# Substitutions in a minibinder against a Streptomyces HNH endonuclease

The target is an HNH endonuclease from Streptomyces, possibly a single domain of it.

Target sequence: MTDPESISSVAYPRAAGTPTPLVPWQSLAADPSTAARYEAKVYRGGPTDCHWWLGAISDSGHGKIRAGSRPAGTSRVVSAHVLGWAIHHGTDALRGGAVVIRHICDETSCQNPEHWMAGDRLQNILDFQARRNLSGHALADVRGPAGRAVAVRDAILAAAPGREADAIAAALAAGHPSGDHQDALW

Starting minibinder sequence: RRREYSPEFEEAAREAWRLANEYAALVGEPLMSYDEFVDEYVEQFGADPQIDALDELADDWRKEIEDAR

Computed backbone of the complex, before any changes:
């Protein structure tokens, strides 16, 4: 029987259809050291309501974090927003492994719990298509989601204290396809 | 042995591994071989960027070592 509190992770993304390791979300969410490590990597501030990830960022632009401990048998590298979901909303939605935690803000590294929604894959596709045509949103960034997330993280880490909001705004603006170019596309 | 890593990556990975084993010795846990460390931690972060992940692991272990004294 599958542990209902586990979610598959891509630990060894290869070849032989190797079974994915189970993630003990309930144990991770209850671990004070894990919660402290998570919270230390979240920046709350800037020109929007998003919370920004200061740790490692995957190829897809999602935050990644080491959670748990080896003595407890719970040590895992997991998606930061899914760990954040487990901490803030509990683990019920993570049972069975079929649920996707998505960002309604389209900022793949965002750690604001109010910007997360649990849903199935079809609903995520429909919501994405409805928002693709909005100009200036994160999905139009020429650097892709990973490049955008890394640029914002690095801007926060380099900013002088009190200047982080300006640094974030500049990092976001740098990804626009062509802000002031209105030539003969007519 | 999934990948051939750059010299810069190997340097960062071995520093993170050294720190993980420093913590393990401090708290009485079994030490890890380098290959075990890579399999268990490094390759879980994905393909790119991995040096950022190695720097994050090293910083996490430094903090845990400091806290454990």
């Amino acid at each position: 029987m599958t542990d209902p509190e586990s979610i598959s992770s891509v630990a060894y993304p290869r070849a032989a259809g190797t079974p994915t390791p189970l993630v003990p979300w309930q144990s991770l969410a209850a671990d004070p050291s894990t919660a402290a490590r998570y919270e230390a990597k979240v920046y709350r501030g800037g020109p929007t309501d998003c919370h920004w990830w200061l740790g490692a960022i995957s190829d897809s632009g999602h935050g990644k974090i080491r959670a748990g401990s080896r003595p407890a048998g719970t040590s895992r590298v997991v998606s930061a927003h899914v760990l954040g979901w487990a901490i803030h909303h509990g683990t019920d939605a993570l049972r069975g492994g079929a649920v996707v935690i998505r960002h309604i803000c389209d900022e793949t590294s965002c750690q604001n719990p109010e910007h997360w929604m649990a849903g199935d894959r079809l609903q995520n596709i429909l919501d994405f298509q409805a928002r693709r045509n909005l100009s200036g949103h994160a999905l139009a960034d020429v650097r892709g989601p990973a490049g955008r997330a890394v640029a914002v993280r690095d801007a926060i880490l380099a900013a002088a204290p009190g200047r982080e909001a300006d640094a974030i705004a500049a990092a976001l603006a740098a990804g626009h396809p062509s802000g002031d170019h209105q030539d003969a596309l007519w | 042995r999934r990948r051939e890593y750059s010299p810069e990556f190997e340097e960062a990975a071995r520093e993170a591994w050294r720190l993980a084993n420093e913590y393990a010795a401090l708290v009485g846990e079994p030490l890890m071989s380098y290959d075990e460390f890579v399999d268990e931690y490094v390759e879980q972060f994905g393909a790119d960027p991995q040096i950022d992940a190695l720097d994050e692991l090293a910083d996490d272990w430094r903090k845990e070592i400091e806290d454990a004294r």

All structures and binding outcomes described here are computed predictions, not measurements.

## 1. M to G at position 32

Changing M to G at position 32, in a binder loop, is predicted to be damaging. M32 rests against the target's R70, whereas the mutant cannot be placed reliably. Glycine removes the side chain and loosens the backbone, either of which could be responsible.

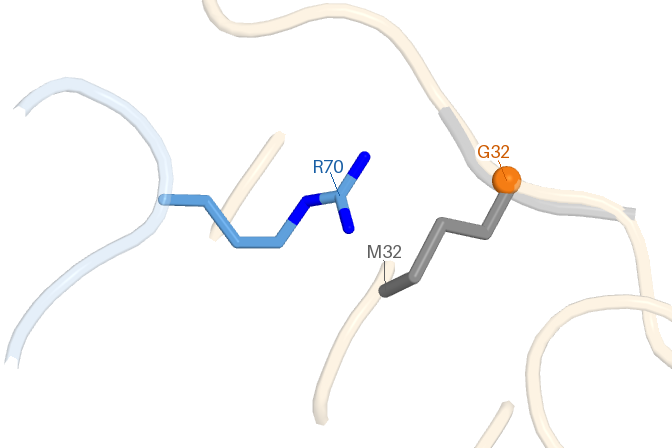
M to G at position 32 near target R70, overlaid on the earlier pose, with the old side chain gray, the new one orange and target residues blue. Here and below, any dashes link polar atoms that lie close in one sampled model; the text counts only contacts that most of the models share.

## 2. A to G at position 53

With A to G at position 53, in binder helix 3, computed binding goes down. A53 only grazes the target's A56, yet the mutant's placement is uncertain. Glycine may destabilize the helix, so the starting design stands.

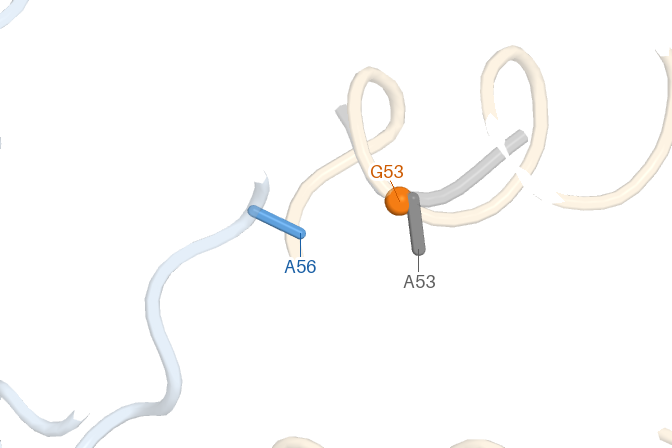
A to G at position 53, with target A56.

## 3. F to M at position 45

The mutant with F to M at position 45, in binder helix 2, is predicted to bind more weakly. The F45 ring lies against the target's A56, K64 and V77, while methionine yields no dependable binding mode. A flexible chain probably covers this patch less well than a rigid, flat ring.

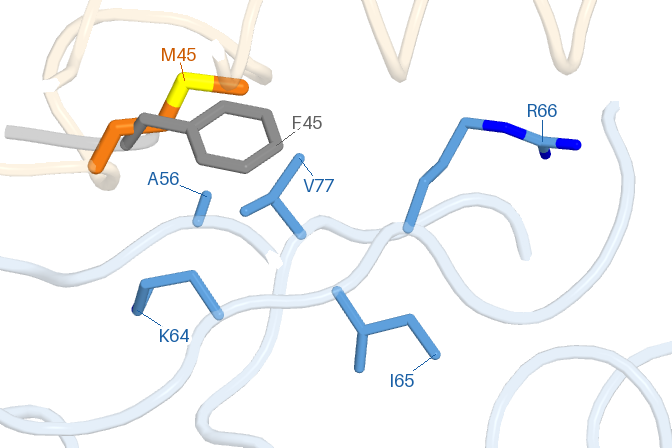
F to M at position 45, with target A56, K64, I65, R66 and V77.

## 4. L to A at position 19 and E to D at position 56

Together, L to A at position 19 and E to D at position 56 are predicted to boost binding. Position 19, in binder helix 1, makes no lasting target contact in either form. In helix 3, E56 forms a salt bridge with the target's K41, contacts target G55 and A56, and hydrogen-bonds to the backbone of the latter. The shorter D56 keeps only the salt bridge as the binder shifts.

The contacts do not explain the gain, and neither substitution can be credited alone. Both are carried forward in the best design so far.

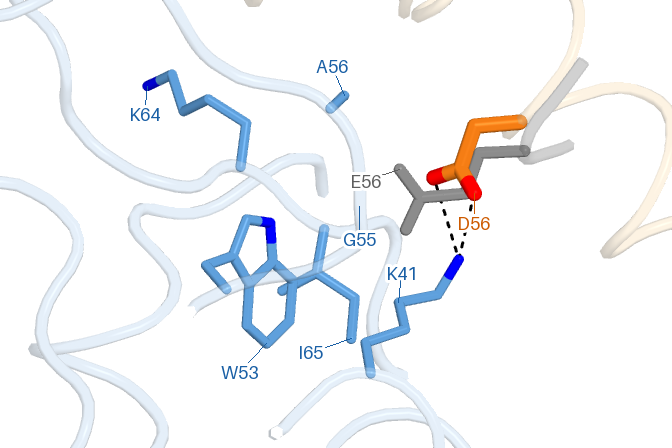
E to D at position 56, with target K41, W53, G55, A56, K64 and I65.

## 5. D to N at position 48 and E to D at position 64

Predicted binding is weaker with D to N at position 48 and E to D at position 64. Beforehand, the binder's loop residue D48 brushes target D59, and E64 in helix 3 forms salt bridges with target R37 and R66. The mutant has no reliable placement, leaving the cause unresolved, and the pair is set aside.

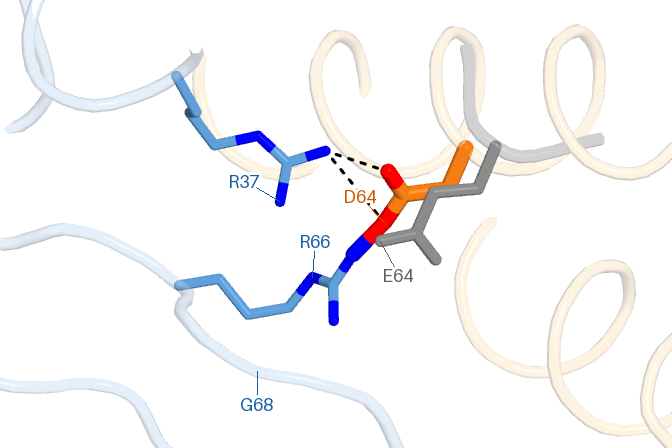
E to D at position 64, with target R37, R66 and G68.

## 6. W to F at position 61

Substituting W to F at position 61, in binder helix 3, is predicted to diminish binding. W61 lies against the target's R66, and the mutant's position on the target is unclear. Tryptophan's broad ring system may offer arginine a better surface than a single ring does.

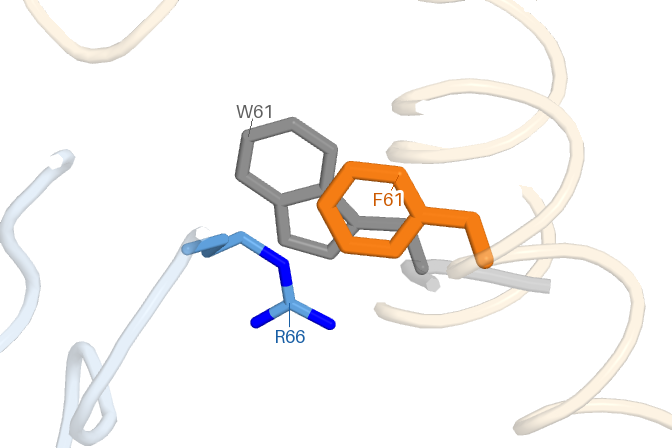
W to F at position 61, with target R66.

## 7. D to E at position 67

The substitution D to E at position 67 is predicted to be tolerated, with binding about unchanged. Neither acid, near the end of binder helix 3, makes a persistent target contact. The best design so far keeps D67.

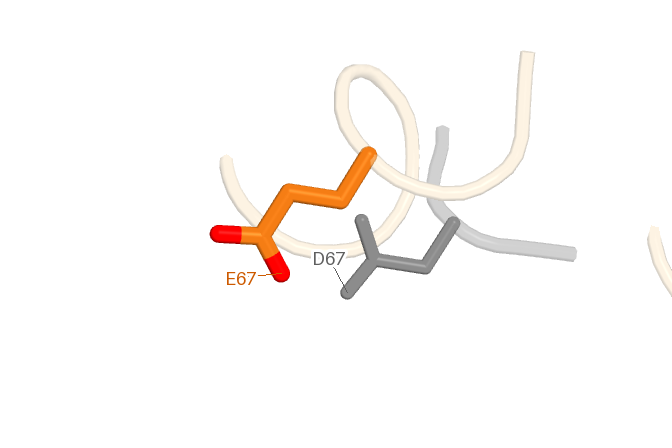
D to E at position 67, with no target residue near enough to be drawn.

## 8. W to Y at position 61

With W to Y at position 61, computed binding goes down sharply. The binder's W61 contact with target R66 again gives way to an uncertain placement. Both smaller aromatics fall short, suggesting that ring size matters, and tyrosine's hydroxyl may be a further liability.

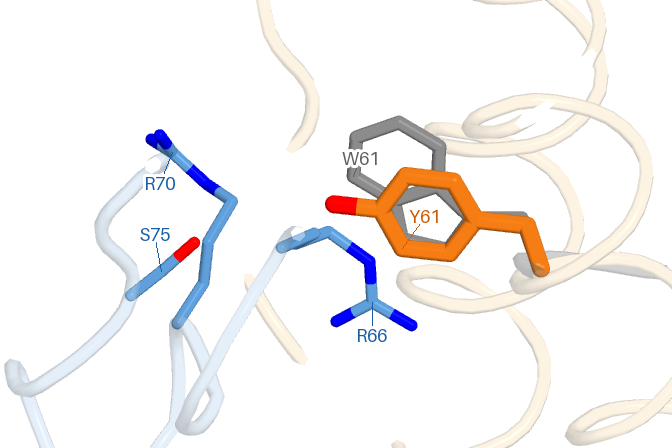
W to Y at position 61, with target R66, R70 and S75.

## 9. Q to T at position 50

Changing Q to T at position 50, in the binder loop before helix 3, is predicted to be advantageous. Q50 makes marginal contact with target I57, and T50 has no consistent target partner. The contacts offer no explanation, although the branched threonine might steady the loop. T50 joins the best design so far.

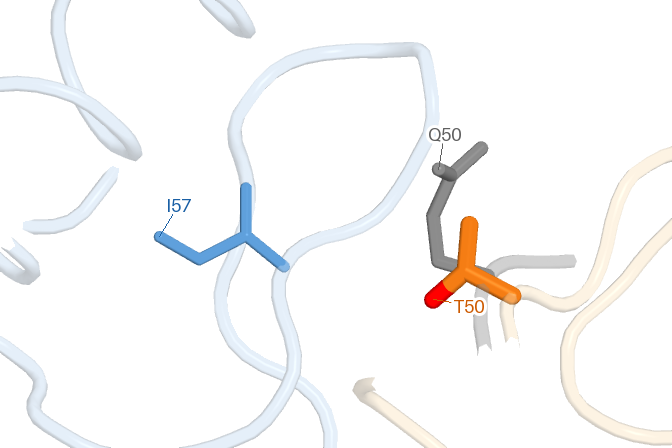
Q to T at position 50, with target I57.

## 10. E to K at position 64

The mutant with E to K at position 64 is predicted to bind far more weakly. The binder's E64 pairs with target R37 and R66, whereas the lysine mutant cannot be positioned with confidence. Reversing the charge probably turns attraction to these arginines into repulsion.

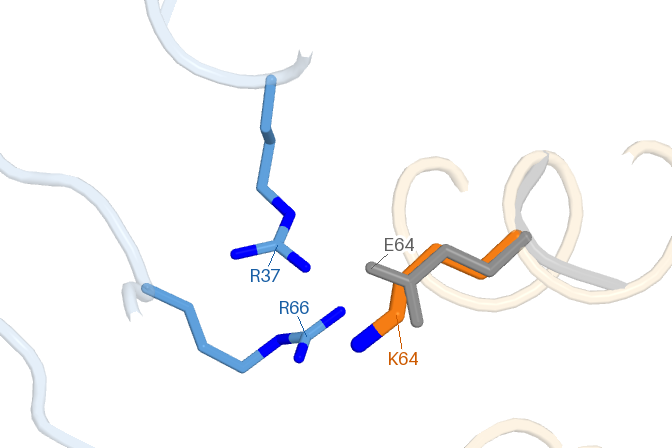
E to K at position 64, overlaid on the earlier pose, with target R37 and R66.

## 11. M to K at position 32 and D to E at position 56

Combining M to K at position 32 with D to E at position 56 is predicted to be highly damaging. In the best design so far, M32 meets target R70, while D56 pairs with target K41 and now also rests on target G55 and A56. The mutant has no dependable binding mode. Lysine beside R70 could be repulsive, but its effect cannot be separated from that of the longer acid.

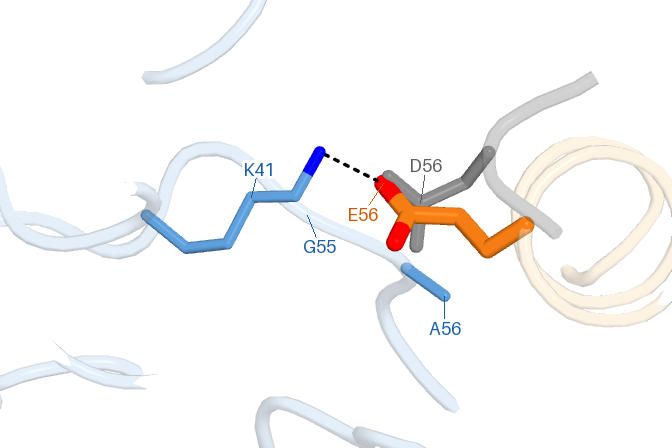
D to E at position 56, with target K41, G55 and A56.

## 12. E to V at position 40 and D to A at position 60

Predicted binding is much weaker with E to V at position 40 and D to A at position 60. E40, in binder helix 2, only skims target R70 and S75. D60, in helix 3, lies against target R37 and forms a salt bridge with target K41. The mutant's placement is unreliable. Removing acids from this basic surface is a plausible cause, though their individual shares are unknown.

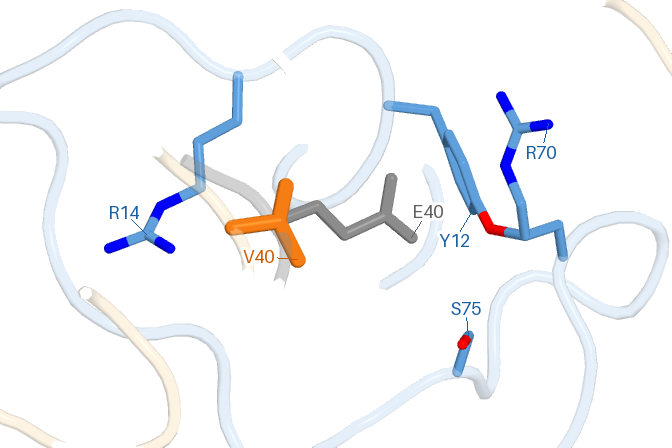
E to V at position 40, overlaid on the earlier pose, with target Y12, R14, R70 and S75.

## 13. D to E at position 60

The substitution D to E at position 60 is predicted to diminish binding greatly. The binder's E60 keeps the contacts with target R37 and K41 and even adds a salt bridge to R37. However, the binder shifts, and its Q44 loses contact with target V77. The longer acid appears to gain locally at the expense of the overall fit, so D60 stays.

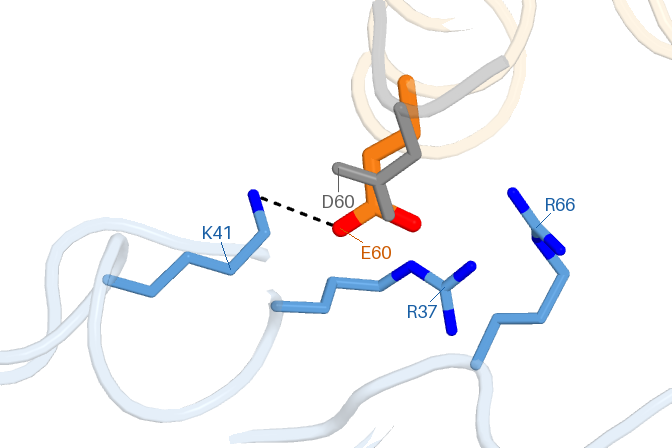
D to E at position 60, with target R37, K41 and R66.

## 14. E to D at position 64

With E to D at position 64 alone, computed binding goes up. The binder's D64 preserves the salt bridges to target R37 and R66, and its D60 gains one to R37. The shorter acid may let both residues engage that arginine without displacing the binder. This mutant becomes the best design so far.

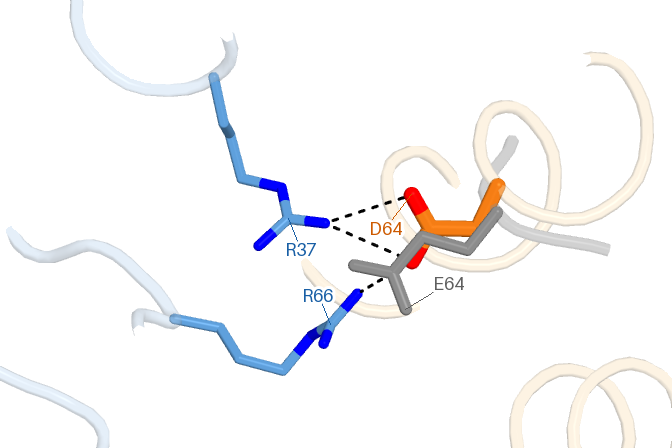
E to D at position 64, with target R37 and R66.

## 15. D to N at position 48

The mutant with D to N at position 48 is predicted to bind more tightly. The binder's D48 sits close to the like-charged target D59, whereas the neutral N48 hydrogen-bonds to it. Replacing repulsion with a hydrogen bond probably explains the gain, and N48 is carried forward.

This design contains both substitutions of mutant 5 and differs from it only by T50. Their effect may therefore depend on the surrounding sequence, or partly reflect variability in the predictions.

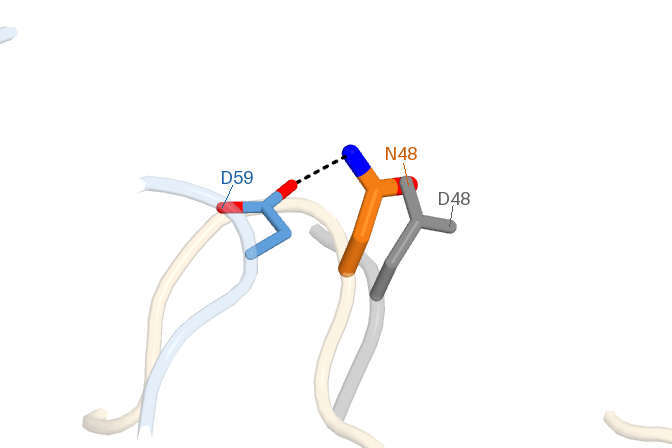
D to N at position 48, with target D59.

## 16. Y to F at position 41 and D to E at position 56

Together, Y to F at position 41 and D to E at position 56 are predicted to be severely damaging. Y41, in binder helix 2, contacts target R66 and S75 and hydrogen-bonds to S75. F41 lacks the hydroxyl and holds no stable target contact. The binder's E56 still meets target G55 and A56 but loses the salt bridge to K41.

As the binder shifts, its Q44 gains a backbone hydrogen bond with target K64, and its F45 reaches target I57 and S58. Meanwhile, binder M32 leaves target R70, and binder N48 loses its bond to target D59. The losses appear to outweigh the gains, but neither substitution is isolated.

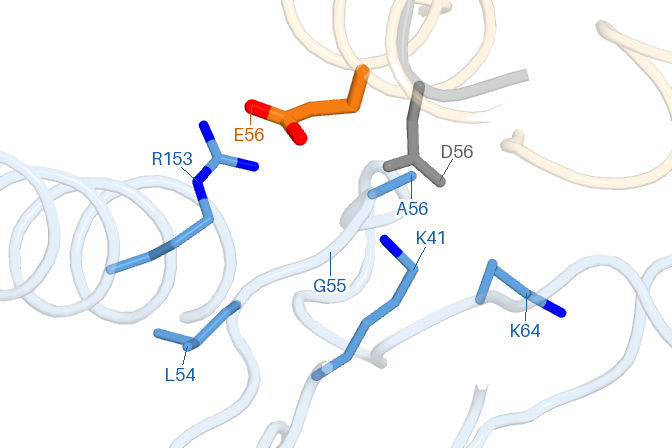
D to E at position 56, with target K41, L54, G55, A56, K64 and R153.

## Best design and target preferences

Mutant 15 is the best design overall, carrying A19, N48, T50, D56 and D64. Its modelled interface is confident, and its predicted binding is far stronger than that of the starting design.

Final sequence: RRREYSPEFEEAAREAWRAANEYAALVGEPLMSYDEFVDEYVEQFGANPTIDALDDLADDWRKDIEDAR

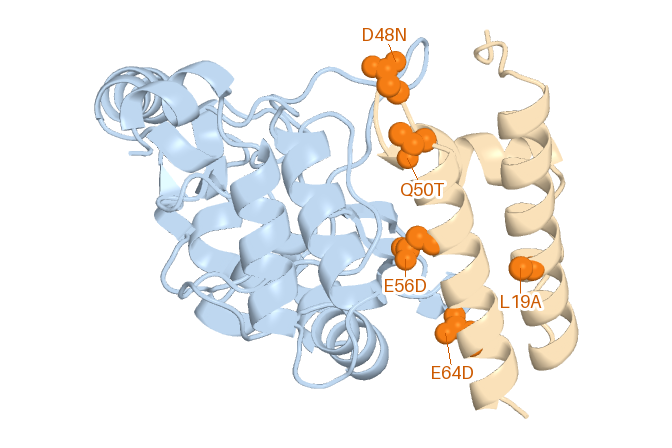
The final complex, with the target pale blue, the binder pale orange and side chains that differ from the start as orange spheres.

The predictions favor short acids along binder helix 3, with D56, D60 and D64 facing the target's R37, K41 and R66. The preference for aspartate is isolated at positions 60 and 64, but only suggested at 56. Binder D52 and E29 add salt bridges to target R153 and R70, although neither was varied.

Large side chains carry much of the remaining interface: binder W61 against target R66, F45 against target K64 and V77, M32 against target R70, and Y41 hydrogen-bonded to target S75. Opposite the target's acidic D59, a neutral hydrogen-bond donor such as N48 is favored, in a loop that also carries T50.

The predictions argue against glycine at binder positions 32 and 53, methionine at 45, smaller rings at 61, a longer acid at 60 and a positive charge at 64. An added salt bridge is not expected to help if it pulls the binder away from its other contacts.